User: The target is a bacterial 4Fe-4S ferredoxin.

Target sequence: MAEKLWEGIPRSEIPWYPTINLDLCNGCQSCIDTCPGDVYDWDEALGHPIVARPENCVVYCMGCAKGCPEEAITFPNKDEIVALVKQLRVKYAVS

Starting minibinder: SPQEPIFFFDDDMLDVIKDLYDLTDKQFDFFKKAYLKAKKIVPELKNAYLYRFEGGYILKSKVGDLYLYEDKNGNFKYAFFKSKKESKDILKN

Folding the sequences together gives this model.
């Protein structure tokens, strides 16, 4: 199966995706409803979202976090992702 | 099938893309001016997705698309099109 690329870099090496604090989550599903990338599944038994497809997250999108009423969703620092991408460009010989 | 976006774009992304792509001051000033001008027409453009476009880049949103490209003479250009492909309205430098 071909590896998914983001700007010539394996998408799997770009850690941009949501992290959910389940202690804060109230189960409202707004994150699932707003996500443009189909990142989430719903756990019917436990009543909370699952980050099922983290590599579907659009890089630098934070819509789910901005819409979360409990502020249960966090993302990495954008500047750290820039620094990582610059290192990965060298590793994969990408300009 | 739909292309995958490069990344999500709003106002805080201006400084991020300058650093990410090592834009010169001239390149950055051009992009920033084009984005801000288009956003005066369509404020929702700030919640857009950046895609690669043949010959440049496109910011796509549900209310319109902003094309950013370099012409054959090396001049940076942009064009903005409202949703539903209304009459072509090309804004030039």

All structures and binding changes here are computed predictions, not observations.

What happens with tyrosine in place of Glu4 and arginine in place of Tyr21 in the binder?

Advisor: Glu4 forms a salt bridge with target Lys4, and Tyr21 hydrogen-bonds to target Glu7. The mutant comes out behind in the prediction, so the starting design remains the incumbent. No reliable bound structure emerges, and neither mutation can be singled out.

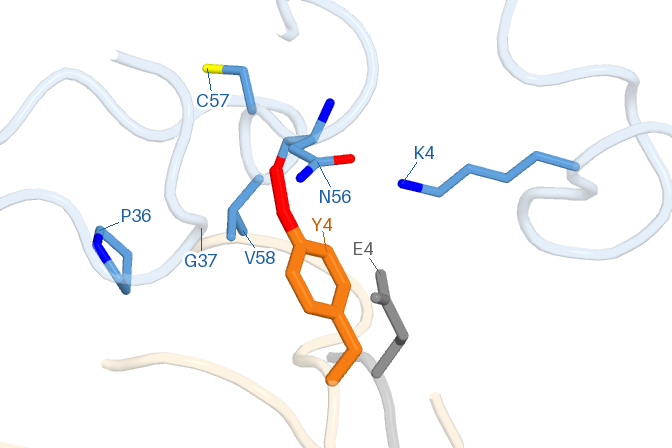
Tyrosine in place of Glu4, near target Lys4 and Val58, with the old side chain gray, the new orange and target residues blue. Throughout, dashed lines are the polar contacts of just the one model drawn; the text counts only contacts that most of the models share.

User: What about serine in place of Phe7 and valine in place of Leu20?

Advisor: Phe7 rests against target Val59 and Tyr60; Leu20 meets target Val82 and Val85 and makes a backbone hydrogen bond to Arg89. The pair is predicted to be deleterious. Its placement is uncertain, but both smaller side chains probably bury less hydrophobic surface.

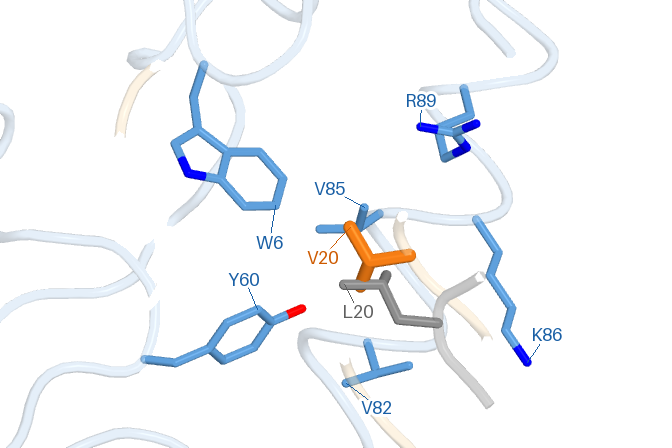
Valine in place of Leu20, near target Val82, Val85 and Arg89.

User: And tryptophan in place of Asp19, with isoleucine in place of Leu20?

Advisor: Asp19 touches target Val82 and holds Lys86 through a salt bridge and a backbone hydrogen bond; Leu20 lies against the same helix. This mutant is predicted to bind more weakly. Its contacts are unresolved, though added bulk or altered branching might fit poorly there.

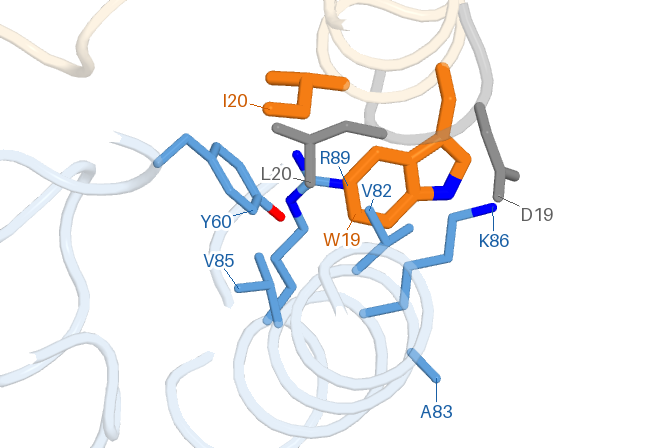
Tryptophan in place of Asp19 and isoleucine in place of Leu20, overlaid on the incumbent's pose near target Val82 and Lys86.

User: How about leucine in place of both Ile6 and Tyr21?

Advisor: Ile6, on the binder's first strand, touches target Trp6 and Glu7; Tyr21, on its first helix, bonds to that glutamate. The mutant comes out ahead in the prediction and becomes the incumbent. Leu6 keeps a backbone hydrogen bond to target Trp6, while Leu21 only grazes target Arg89. Binder Leu20 gains target Trp6 and Tyr60, and binder Val16 gains target Val82. Better hydrophobic seating may outweigh the salt bridges lost at binder Asp10 and Asp12.

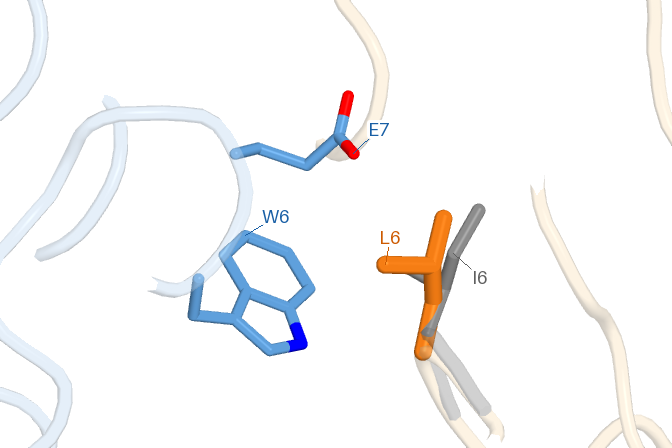
Leucine in place of Ile6, beside target Trp6 and Glu7.

User: What does glutamate in place of both Asp10 and Leu21 do?

Advisor: Asp10, in a loop, now pairs with target Lys78, and Leu21 brushes target Arg89. The mutant falls far behind in the prediction, without a dependable pose. Charge beside the hydrophobic contacts could be costly.

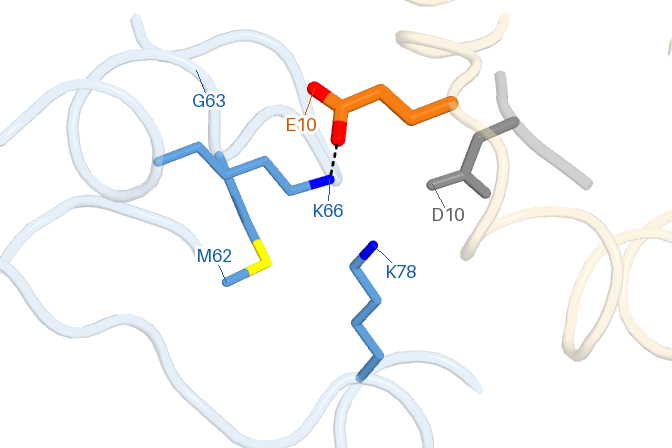
Glutamate in place of Asp10, near target Lys66 and Lys78.

User: And arginine in place of Asp19, with glycine in place of Leu20?

Advisor: Both make backbone hydrogen bonds to target Arg89, and Leu20 nestles among target Trp6, Tyr60 and Val85. Binding is predicted to be much weaker. The geometry is uncertain, but glycine presumably empties that patch and loosens the helix, while arginine may repel nearby positive charges.

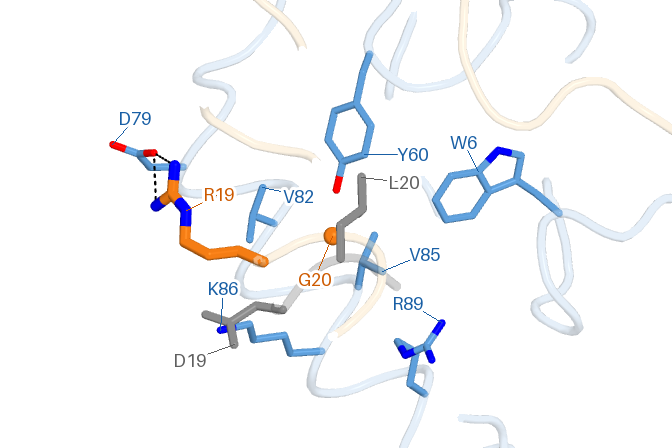
Arginine in place of Asp19 and glycine in place of Leu20, near target Tyr60, Val85 and Arg89.

User: What about tyrosine in place of Glu4 alone?

Advisor: Glu4 still pairs with target Lys4 from its loop. The mutation is predicted to be neutral and is not kept. Tyrosine leans on that lysine, perhaps compensating for the salt bridge. This implicates binder Arg21 in the first mutant's result, although the background differs.

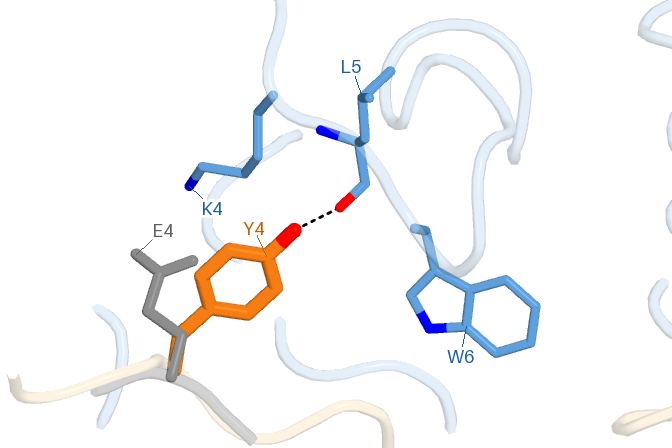
Tyrosine in place of Glu4, beside target Lys4 and Trp6.

User: How do tyrosine in place of Phe8 and tyrosine in place of Leu91 fare?

Advisor: Phe8 pairs backbone to backbone with target Val59 and touches Cys61; Leu91 has no lasting target contact. The mutant is predicted to bind more tightly, and both mutations carry forward. Tyr8 keeps those contacts and adds target Tyr60, while binder Phe7 gains target Trp6. Tyr91 remains unengaged, making position 8 the likelier contributor, though it is not isolated.

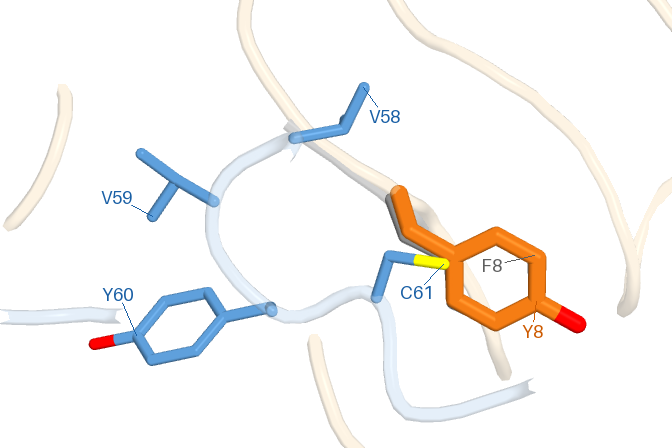
Tyrosine in place of Phe8, against target Val59, Tyr60 and Cys61.

User: And valine in place of Leu6?

Advisor: Leu6 touches target Glu7 and has its backbone bond to target Trp6. Valine is predicted to be deleterious. It keeps both contacts and touches the tryptophan, which binder Phe7 loses. A shorter side chain, branched near the backbone, may seat the strand less well.

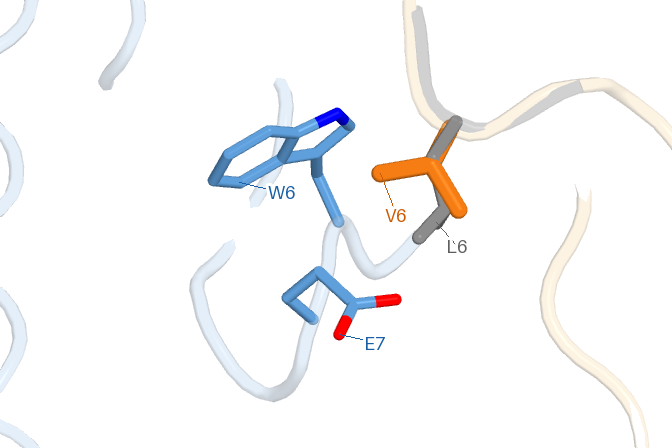
Valine in place of Leu6, beside target Trp6 and Glu7.

User: What about valine in place of Leu21 and histidine in place of Asp22?

Advisor: Leu21 skims target Arg89, and Asp22, just past the binder's helix, rests against it. The pair comes out far behind in the prediction. Both contacts persist, and histidine adds a hydrogen bond to that arginine, but binder Leu20 loses target Trp6, possibly reflecting a shifted helix.

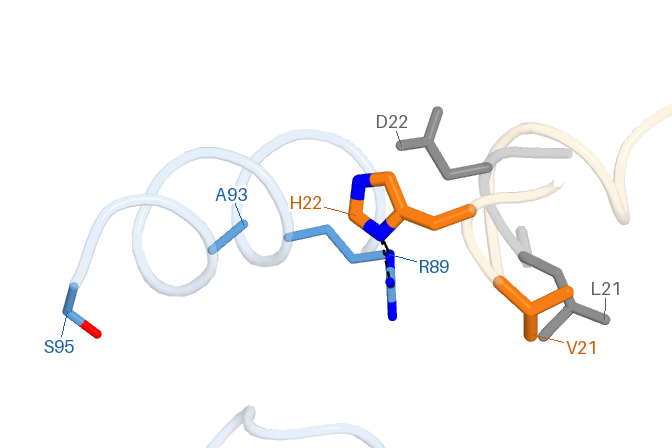
Valine in place of Leu21 and histidine in place of Asp22, near target Arg89 and Ser95.

User: And isoleucine in place of Leu6, with glutamate in place of Tyr8?

Advisor: Leu6 engages target Trp6 and Glu7; Tyr8 spans target Val59, Tyr60 and Cys61. The mutant is predicted to bind far more weakly. Ile6 keeps its partners, but Glu8 retains only target Cys61. Losing the ring and the backbone pairing is the likeliest cause.

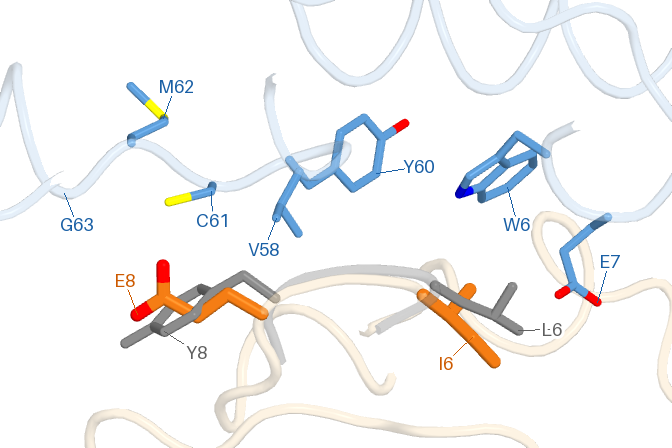
Isoleucine in place of Leu6 and glutamate in place of Tyr8, near target Trp6, Tyr60 and Cys61.

User: What does histidine in place of Asp22 do alone?

Advisor: Asp22 lies against target Arg89. The mutation is predicted to be strongly deleterious, so it could account for the earlier result alongside Val21. Histidine keeps the contact, and binder Asp19 even gains a salt bridge to target Lys86, so the contacts do not explain the loss. Negative charge may matter near this basic helix.

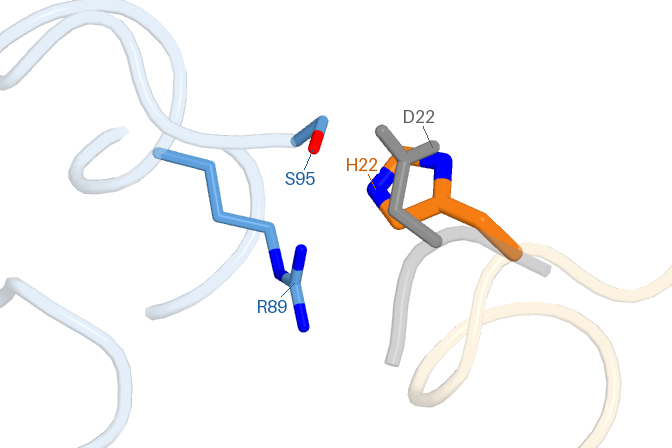
Histidine in place of Asp22, beside target Arg89 and Ser95.

User: How about phenylalanine in place of Leu6 and glutamine in place of Tyr49?

Advisor: Leu6 adjoins target Trp6 and Glu7, while Tyr49, on the second strand, covers target Val58. The prediction puts this mutant far behind, with no trustworthy arrangement. Crowding at position 6 or lost packing at 49 could be responsible.

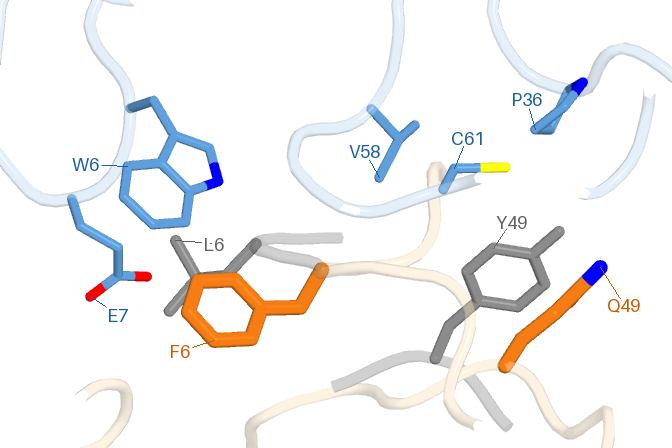
Phenylalanine in place of Leu6 and glutamine in place of Tyr49, near target Trp6, Pro36 and Val58.

User: And methionine in place of Phe7?

Advisor: Phe7 touches target Trp6 and Val59. Methionine is predicted to be beneficial and joins the incumbent. It lies against target Val59 and Tyr60, while binder Leu21 now reaches target Trp6. A flexible hydrophobic chain may fit better than a rigid ring, even though binder Asp10 loses its salt bridge.

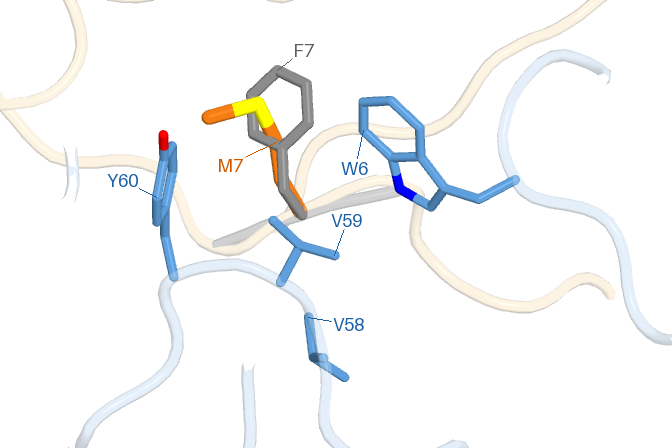
Methionine in place of Phe7, among target Trp6, Val59 and Tyr60.

User: What about isoleucine in place of Val16 and tyrosine in place of Leu21?

Advisor: Val16 meets target Tyr60 and Val82, and Leu21 meets target Trp6. The mutant comes out behind in the prediction. Ile16 trades target Val82 for Lys78, and Tyr21 hydrogen-bonds to target Glu7. Binder Leu20 loses the tryptophan and binder Asp19 approaches the like-charged target Asp79, suggesting a less favorable helix position.

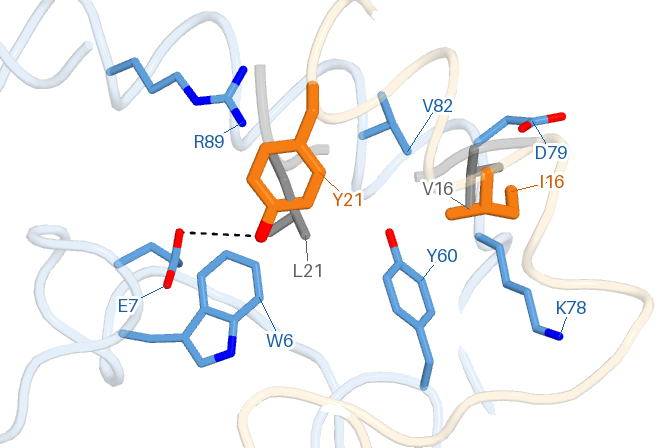
Isoleucine in place of Val16 and tyrosine in place of Leu21, near target Glu7, Tyr60 and Lys78.

User: And phenylalanine in place of Leu6, with lysine in place of Met7?

Advisor: Leu6 contacts target Trp6 and Glu7; Met7 covers target Val59 and Tyr60. Much weaker binding is predicted. No clear pose emerges, but lysine may bury a charge, and phenylalanine may again crowd the strand.

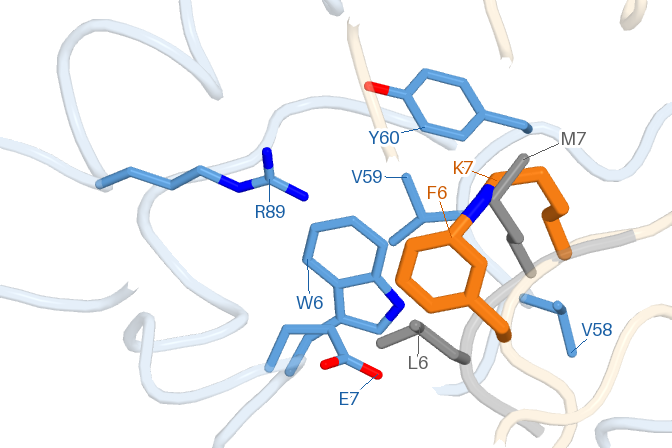
Phenylalanine in place of Leu6 and lysine in place of Met7, near target Trp6, Val59 and Tyr60.

User: How do threonine in place of Asp19 and phenylalanine in place of Leu20 fare?

Advisor: Both old residues have backbone bonds to target Arg89, with Leu20 among target Trp6, Tyr60, Val82 and Val85. The pair is predicted to be strongly deleterious. Thr19 loses its bond and touches target Val82 and Lys86; Phe20 keeps everything and adds target Val59. The ring may overfill the site, or the lost charge may matter.

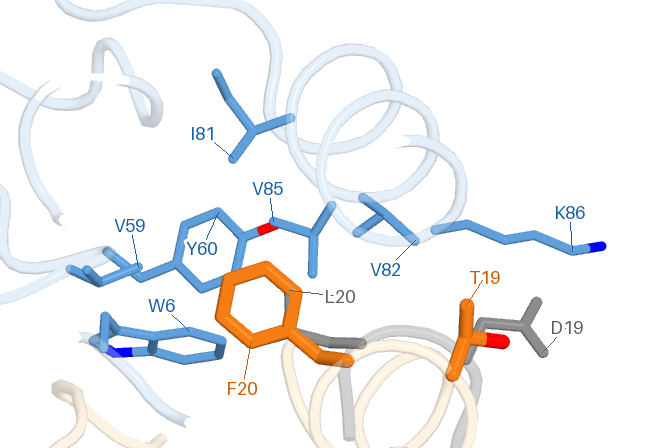
Threonine in place of Asp19 and phenylalanine in place of Leu20, near target Val59, Val82 and Lys86.

User: What about methionine in place of Leu6 and asparagine in place of Arg52?

Advisor: Leu6 sits against target Trp6 and Glu7, and Arg52, on the second strand, forms a salt bridge with that glutamate. The mutant is predicted to bind more weakly. Met6 preserves the contacts, while Asn52 offers only a hydrogen bond, so lost charge pairing is a plausible cause.

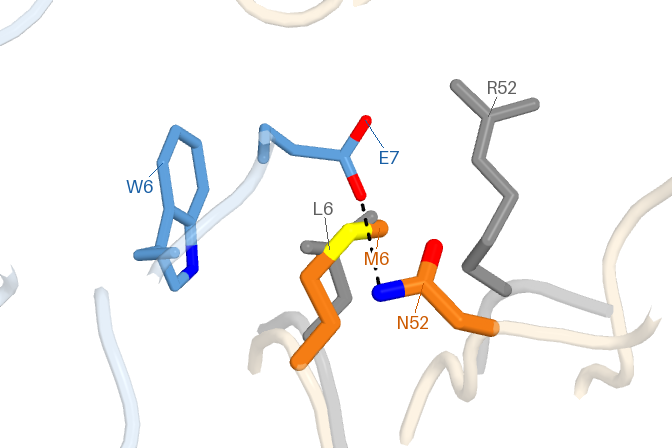
Methionine in place of Leu6 and asparagine in place of Arg52, beside target Trp6 and Glu7.

User: Which design is best overall, and what does this target want?

Advisor: The incumbent, carrying Leu6, Met7, Tyr8, Leu21 and Tyr91, comes out far ahead of the start in the prediction, with a confidently modelled interface.

Its sequence: SPQEPLMYFDDDMLDVIKDLLDLTDKQFDFFKKAYLKAKKIVPELKNAYLYRFEGGYILKSKVGDLYLYEDKNGNFKYAFFKSKKESKDIYKN

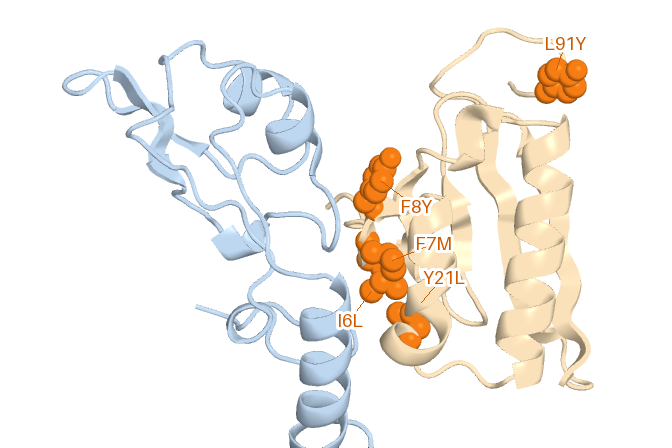
The whole complex, with the target pale blue, the binder pale orange and side chains differing from the start as orange spheres.

The predictions favor a binder strand with backbone bonds to target Trp6 and Val59, carrying leucine at 6, flexible methionine at 7 and tyrosine at 8. On the binder's helix, they favor aliphatic Val16, Leu20 and Leu21 over the patch formed by target Trp6, Tyr60, Val82 and Val85. Around that core they favor complementary charges: binder Asp19 and Asp22 near target Arg89, and binder Arg52 opposite target Glu7.

They disfavor valine at binder position 6 and histidine at 22. Less certainly, because the mutations come in pairs, they also disfavor phenylalanine at 6, charge at 7, 8 or 21, and shrinking, enlarging or reshaping Leu20.